# A nanobody against a Desulfoluna methyltransferase

The nanobody covered a largely helical surface of an S-adenosyl-L-methionine-dependent methyltransferase from Desulfoluna, where aromatic and aliphatic side chains lay among polar and charged ones. The target sequence may represent a single domain of the enzyme.

Target: MHEQNQTTIDVCTSLFWHLSDKGLGPSEVNRLVKDVFCILQDGGTFTVGFINHQLNSMGWTGHIIDEDAIELVLTILKNEFDYSISTHTVH

Starting nanobody: QVQLVESGGGLVQAGGSLRLSCTASGYTVSDNAHAWYRQAPGKERELVAAIYLSGYTSYADSVKGRFTISRDNTKNTVSLQMDSLKPEDTAVYYCNALLLDLGDFTFFMFWGQGTQVTVSS

In silico complex, binder last:
């Protein structure tokens, strides 16, 4: 439990700094993470393109989140929620 | 309430060393990630060094091998040892804490007041 929380905190930290390096401020990171979480919470198969398309319908413009950031989100979901999520990344 | 107080800045000759210290109150340093940022005149604030909860550290390419971030959980401090200083290291240096509420995955950034580091040639 303590080890999982530390691991999750570091993964969340990596996600924050990754998104911040792309130019998002703290408020934007907090909103984006929640929006991506909402898209993924129902389960299913996802591509980077699908996720960005859904984000655009939620008010984001352009290509907001990359594969590296999505992998970090999926790691958080697996660690914290014991989710079984299947993704097919389009290369 | 969360507070961060920097100390240790000043004027130093190129090739010299400084050690910055950041004292935290209102939370436990070992429970969160920390970083040092810097902002030079006319430039954007940039991440210089980070220390993760696990103790893993990362650095900007421009400071690798010269700067070392560390923490002391007994004193509740985060430090930045800066060696082989160059004029381009001149900036205001800011201590940063990144707190995460795991209940709703919300990040909170807290900043110190900043400390000036000036490196003369």
């Amino acid at each position: 439990m303590h080890e999982q929380n530390q691991t999750t905190i570091d993964v969340c930290t990596s996600l924050f700094w990754h998104l911040s390096d792309k130019g998002l401020g703290p408020s934007e990171v907090n909103r984006l993470v929640k929006d991506v979480f909402c898209i993924l919470q129902d389960g299913g198969t996802f591509t980077v393109g699908f996720i960005n398309h859904q984000l655009n319908s939620m008010g984001w413009t352009g290509h907001i989140i990359d594969e590296d950031a999505i992998e970090l989100v999926l790691t958080i979901l697996k660690n914290e929620f014991d989710y079984s999520i299947s993704t097919h990344t389009v290369h | 309430q969360v507070q961060l107080v920097e100390s240790g800045g000043g004027l130093v000759q190129a090739g010299g060393s400084l050690r910055l210290s950041c004292t935290a109150s209102g939370y436990t340093v070992s429970d969160n990630a920390h970083a040092w940022y810097r902002q030079a005149p006319g430039k954007e604030r940039e991440l210089v060094a980070a220390i993760y909860l696990s103790g893993y550290t990362s650095y900007a390419d421009s400071v690798k091998g010269r700067f070392t971030i560390s923490r002391d959980n007994t004193k509740n401090t985060v430090s930045l040892q800066m060696d082989s200083l160059k004029p381009e290291d001149t900036a205001v240096y800011y201590c940063n804490a990144l707190l995460l509420d795991l209940g709703d995955f919300t990040f909170f950034m807290f900043w110190g007041q900043g400390t000036q580091v000036t490196v003369s040639s």

All structures and effects described here were computed, and none was measured in a laboratory. Each round applied one swap to the incumbent, the best design up to that point. Residues were numbered sequentially along each chain, without an antibody numbering scheme.

## Round 1: Thr106→Val

Valine replaced the binder's Thr106, a CDR3 residue hydrogen-bonded to target Lys34. The swap was predicted to be neutral, and the starting design remained the incumbent. Val106 only grazed target Asn30, and the pose shifted, with binder Tyr37 exchanging its hydrogen bond to target Trp17 for one to Asp21. This rearrangement may have offset the lost bond to Lys34.

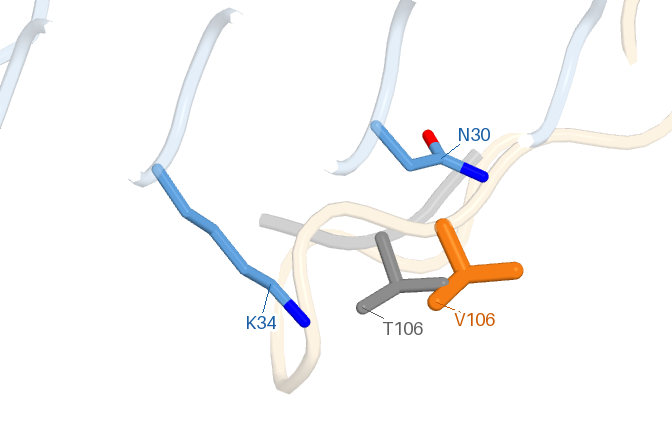
Thr106→Val near target Asn30 and Lys34, with the old side chain gray, the new one orange and target residues blue. Each close-up shows one of several predicted models, with close polar atoms joined by dashes; the text goes by what most predictions agree on, which may be fewer bonds.

## Round 2: Tyr52→Pro

The binder's Tyr52, which lay in CDR2 across target Asp10, Thr13, Ser14 and Trp17, was changed to proline. Predicted to be deleterious, the swap was discarded. No reliable pose emerged, but proline probably gave up broad aromatic packing while constraining the backbone.

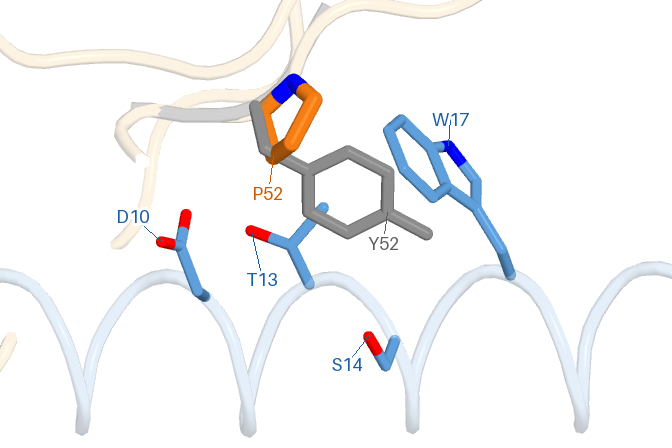
Tyr52→Pro with target Asp10, Thr13, Ser14 and Trp17.

## Round 3: Phe107→Gln

Glutamine was tried in place of CDR3 Phe107, which nestled among target Cys12, Phe16, Val29 and Asn30 and made a backbone hydrogen bond to Asn30. The predicted effect was strongly deleterious, so phenylalanine stayed. The variant could not be placed with confidence. A flexible polar amide was presumably a poor match for this mostly nonpolar patch.

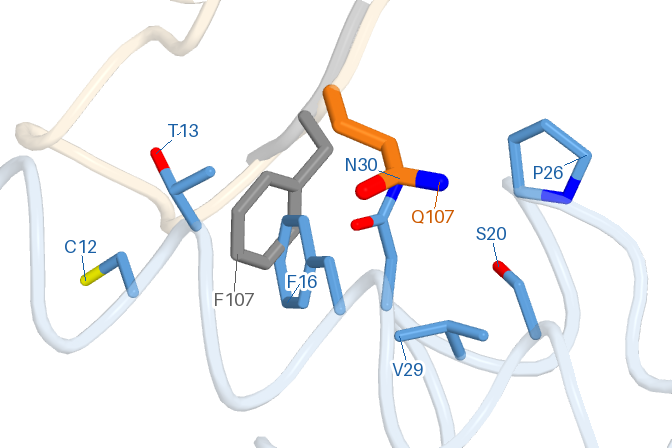
Phe107→Gln among target residues including Cys12, Phe16, Val29 and Asn30.

## Round 4: Tyr52→Leu

Leucine took the place of binder Tyr52, whose ring spanned the target helix from Asp10 to Trp17. This swap was predicted to be strongly deleterious and was dropped. Although the pose was uncertain, the result suggested that hydrophobicity alone could not substitute for tyrosine's flat ring and hydroxyl.

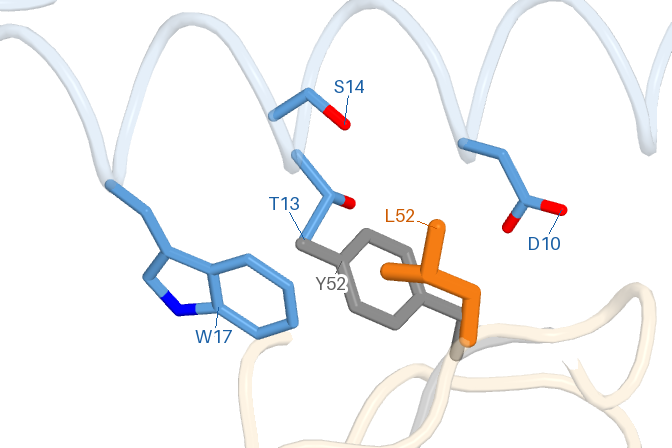
Tyr52→Leu beside target Asp10, Thr13, Ser14 and Trp17.

## Round 5: Phe107→Leu

Binder Phe107, seated against target Cys12, Phe16, Val29 and Asn30, was exchanged for leucine. A strongly deleterious effect was predicted, leaving the incumbent unchanged. There was no dependable pose to inspect. Since polar and aliphatic replacements had both fared badly, the site probably depended on the size and shape of the aromatic ring.

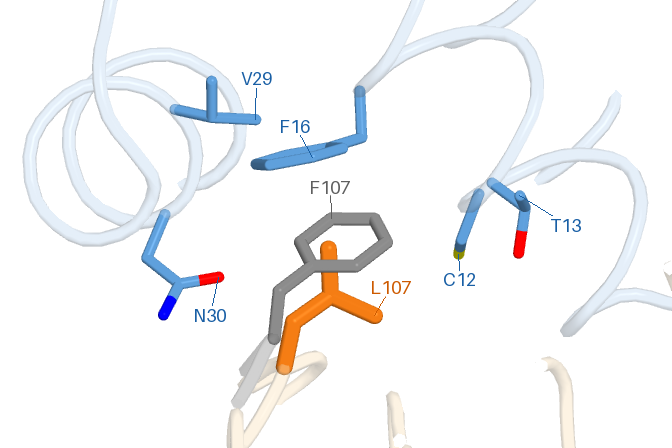
Phe107→Leu with target Cys12, Thr13, Phe16, Val29 and Asn30.

## Round 6: Leu98→Phe

In CDR3, Leu98 rested on target Thr13 and Phe16 before being enlarged to phenylalanine. The swap was rejected, having been predicted to be strongly deleterious. The new contacts could not be established, but a rigid ring may have overfilled a space suited to leucine.

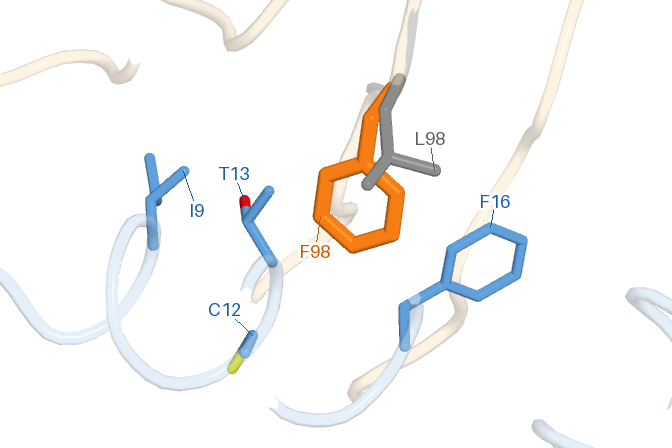
Leu98→Phe near target Ile9, Cys12, Thr13 and Phe16.

## Round 7: Asp31→Glu

Asp31 of CDR1, which only brushed target Ile9, was lengthened to glutamate. The prediction was neutral, and the incumbent stood. Glu31 made the same marginal contact, consistent with a peripheral position where an extra methylene mattered little.

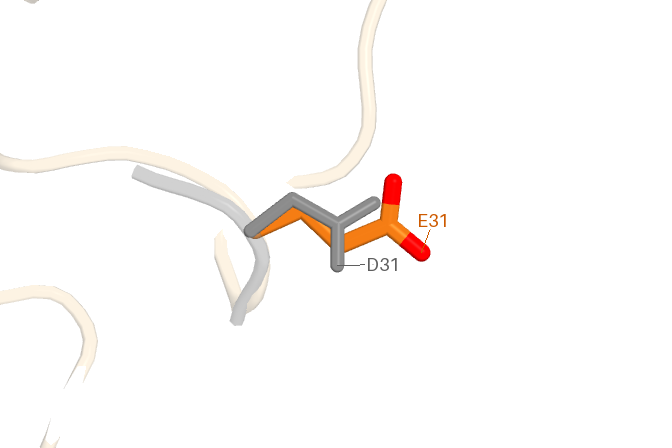
Asp31→Glu, with no target residue close enough to be drawn.

## Round 8: Ser54→Thr

Threonine replaced CDR2 Ser54, which held target Asp10 through both backbone and side-chain hydrogen bonds. The swap was predicted to be deleterious and was not kept. Thr54 preserved these bonds and added packing against Asp10, so the contacts did not explain the decline. Branching close to the backbone may have suited the loop poorly.

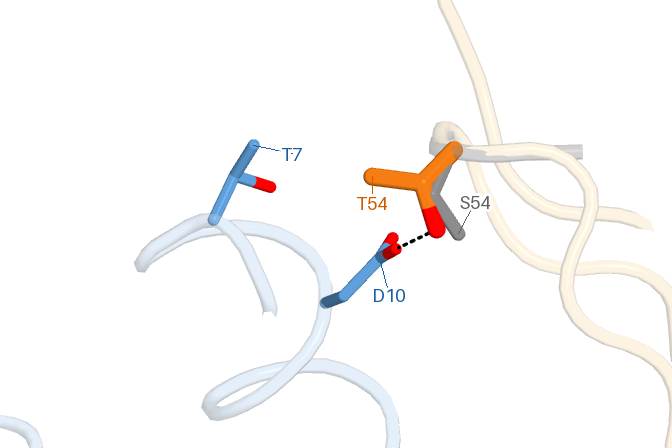
Ser54→Thr beside target Thr7 and Asp10.

## Round 9: Ala33→Met

The small CDR1 residue Ala33, which sat against target Thr13, became methionine. Alanine was retained after the swap was predicted to be strongly deleterious. The variant yielded no trustworthy pose, plausibly because a long side chain could not fit where a methyl group already reached the target helix.

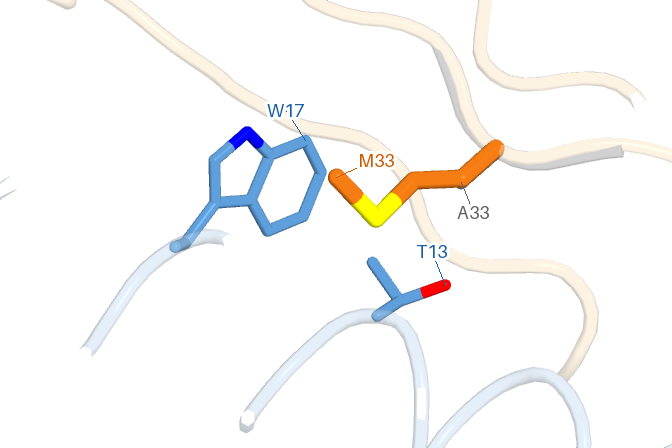
Ala33→Met laid onto the incumbent's pose, with target Thr13 and Trp17.

## Round 10: Leu102→Ile

CDR3 Leu102, in contact with target Asn5 and Ile9, was converted to its isomer isoleucine. The effect was predicted to be neutral, and leucine stayed. Ile102 leaned on target Thr8 instead, while binder Tyr37 lost its hydrogen bond to target Trp17. One modest packing contact apparently served about as well as another here.

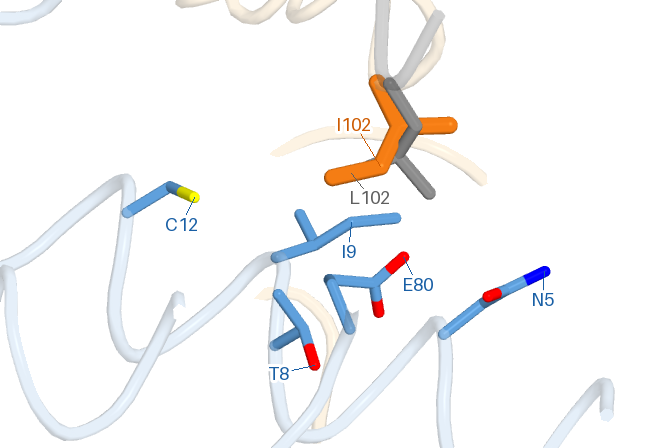
Leu102→Ile with target Asn5, Thr8, Ile9, Cys12 and Glu80.

## Round 11: Ser54→Arg

Arginine was substituted for binder Ser54, a hydrogen-bond partner of target Asp10. Predicted to be neutral, it did not displace the incumbent. Arg54 kept the backbone bond, formed a salt bridge with Asp10 and reached target Gln6 and Thr7. The ion pair probably compensated for serine's hydroxyl, with any further gain perhaps spent on ordering a long side chain.

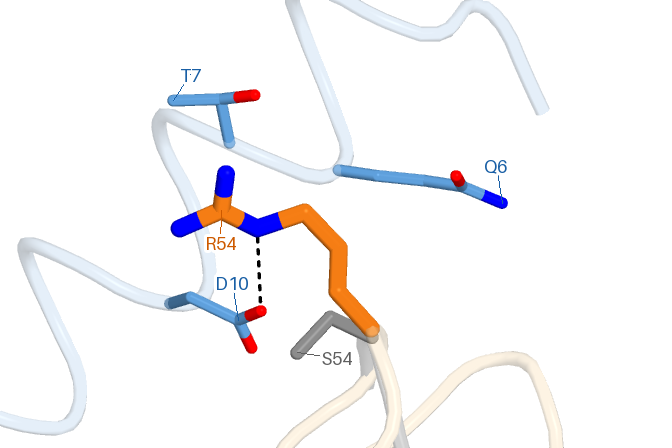
Ser54→Arg near target Gln6, Thr7 and Asp10.

## Round 12: Tyr52→Phe

Phenylalanine removed only the hydroxyl from binder Tyr52, which covered target Asp10, Thr13, Ser14 and Trp17. The swap was predicted to be deleterious and was set aside. Phe52 touched the same residues, but binder Tyr37 lost its hydrogen bond to target Trp17, and binder Leu53 and Leu100 lost packing against target Gln6 and Ile9, respectively. Those losses had also accompanied the neutral first round, so the hydroxyl itself may have mattered.

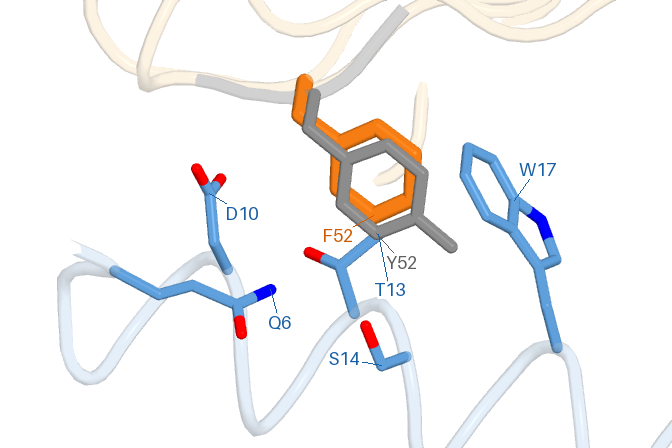
Tyr52→Phe with target Gln6, Asp10, Thr13, Ser14 and Trp17.

## Round 13: Met109→Glu

Met109 of CDR3, which lay against target Phe16 and Pro26, was replaced by glutamate. The swap was predicted to be beneficial, and the variant became the incumbent. Glu109 kept both contacts, although the hydrogen bond from binder Tyr37 to target Trp17 disappeared. No new contact accounted for the gain. Glutamate's methylenes may have maintained the packing while its carboxylate faced solvent.

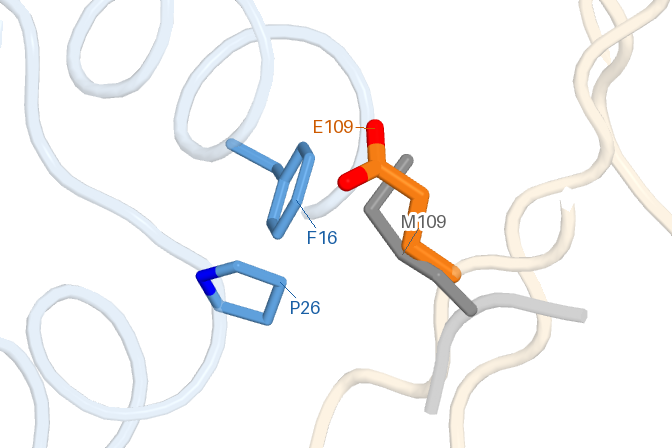
Met109→Glu beside target Phe16 and Pro26.

## Round 14: Ser54→Tyr

In the incumbent carrying Glu109, tyrosine replaced Ser54, whose backbone and hydroxyl both bonded to target Asp10. The predicted outcome was strongly deleterious, and serine remained. Tyr54 kept only the backbone bond. Because arginine had been tolerated, the missing side-chain interaction or the ring's rigidity seemed a likelier cause than size alone.

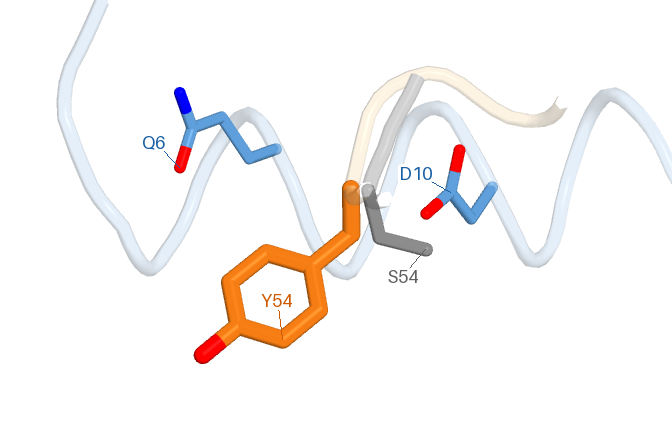
Ser54→Tyr near target Gln6 and Asp10.

## Round 15: Leu53→Gln

CDR2 Leu53, which touched target Gln6 and Ile9 and made a backbone hydrogen bond to Asp10, was changed to glutamine. A beneficial effect was predicted, so Gln53 joined Glu109 in the incumbent. It retained the Ile9 contact and the backbone bond but left Gln6, and binder Leu102 parted from target Asn5. The contacts left the gain unexplained, though a polar side chain may have better suited a partly exposed position.

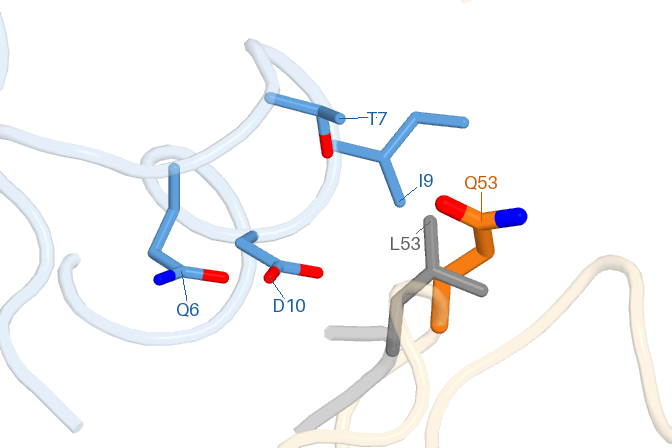
Leu53→Gln with target Gln6, Thr7, Ile9 and Asp10.

## Round 16: Glu109→Val

Valine was introduced at binder Glu109, which rested on target Phe16 and Pro26. The swap was predicted to be strongly deleterious, and glutamate was kept. Val109 touched the same residues, while binder Tyr52 gained packing against target Ser14 and binder Gln53 a hydrogen bond to target Thr13. These contacts did not account for the loss. Valine's short, branched shape may have fitted less well than the longer methionine or glutamate.

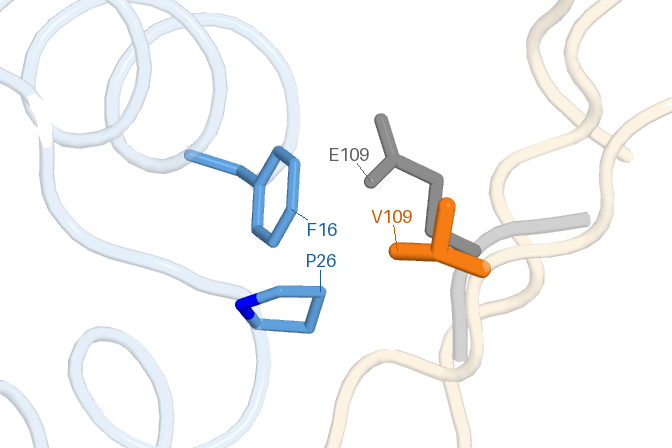
Glu109→Val beside target Phe16 and Pro26.

## The design with Leu53→Gln and Met109→Glu

The best design overall carried Leu53→Gln and Met109→Glu. Together they were predicted to be strongly beneficial relative to the start, and the interface was modelled with confidence.

Final nanobody: QVQLVESGGGLVQAGGSLRLSCTASGYTVSDNAHAWYRQAPGKERELVAAIYQSGYTSYADSVKGRFTISRDNTKNTVSLQMDSLKPEDTAVYYCNALLLDLGDFTFFEFWGQGTQVTVSS

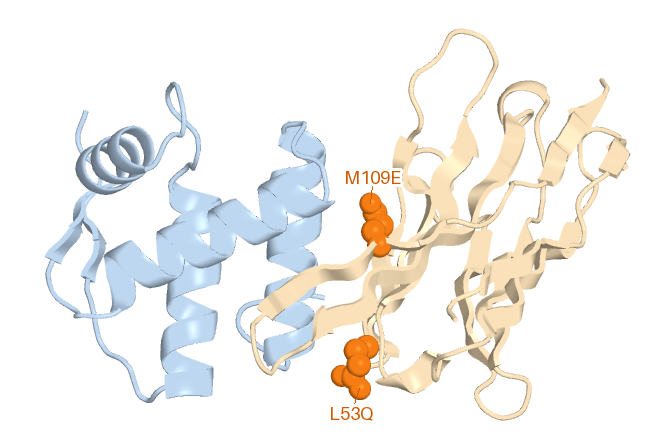
The final complex, with the target pale blue, the binder pale orange and the side chains from Leu53→Gln and Met109→Glu as orange spheres.

## What the predictions favored

The predictions favored two aromatic anchors on the binder: phenylalanine at 107, against target Cys12, Phe16, Val29 and Asn30, and tyrosine at 52, along target Asp10, Thr13 and Trp17. In the final model Tyr52 also hydrogen-bonded to target Ser14, a possible reason why phenylalanine fell short. Binder Leu100 and Phe105 extended the nonpolar interface, the latter reaching target Phe37, Ile76 and Phe81, but neither was varied.

Around these anchors, binder position 54 was best served by serine or arginine, which engaged target Asp10 without branching near the backbone. Glutamine was preferred at 53 and glutamate at 109, each offering a stem for packing and a polar tip. Positions 31, 102 and 106 tolerated replacements of similar size without gain.

The changes predicted to be worth avoiding were replacing either anchor, adding bulk at binder Ala33 or Leu98 opposite target Thr13, and placing threonine or tyrosine at binder position 54 or valine at 109.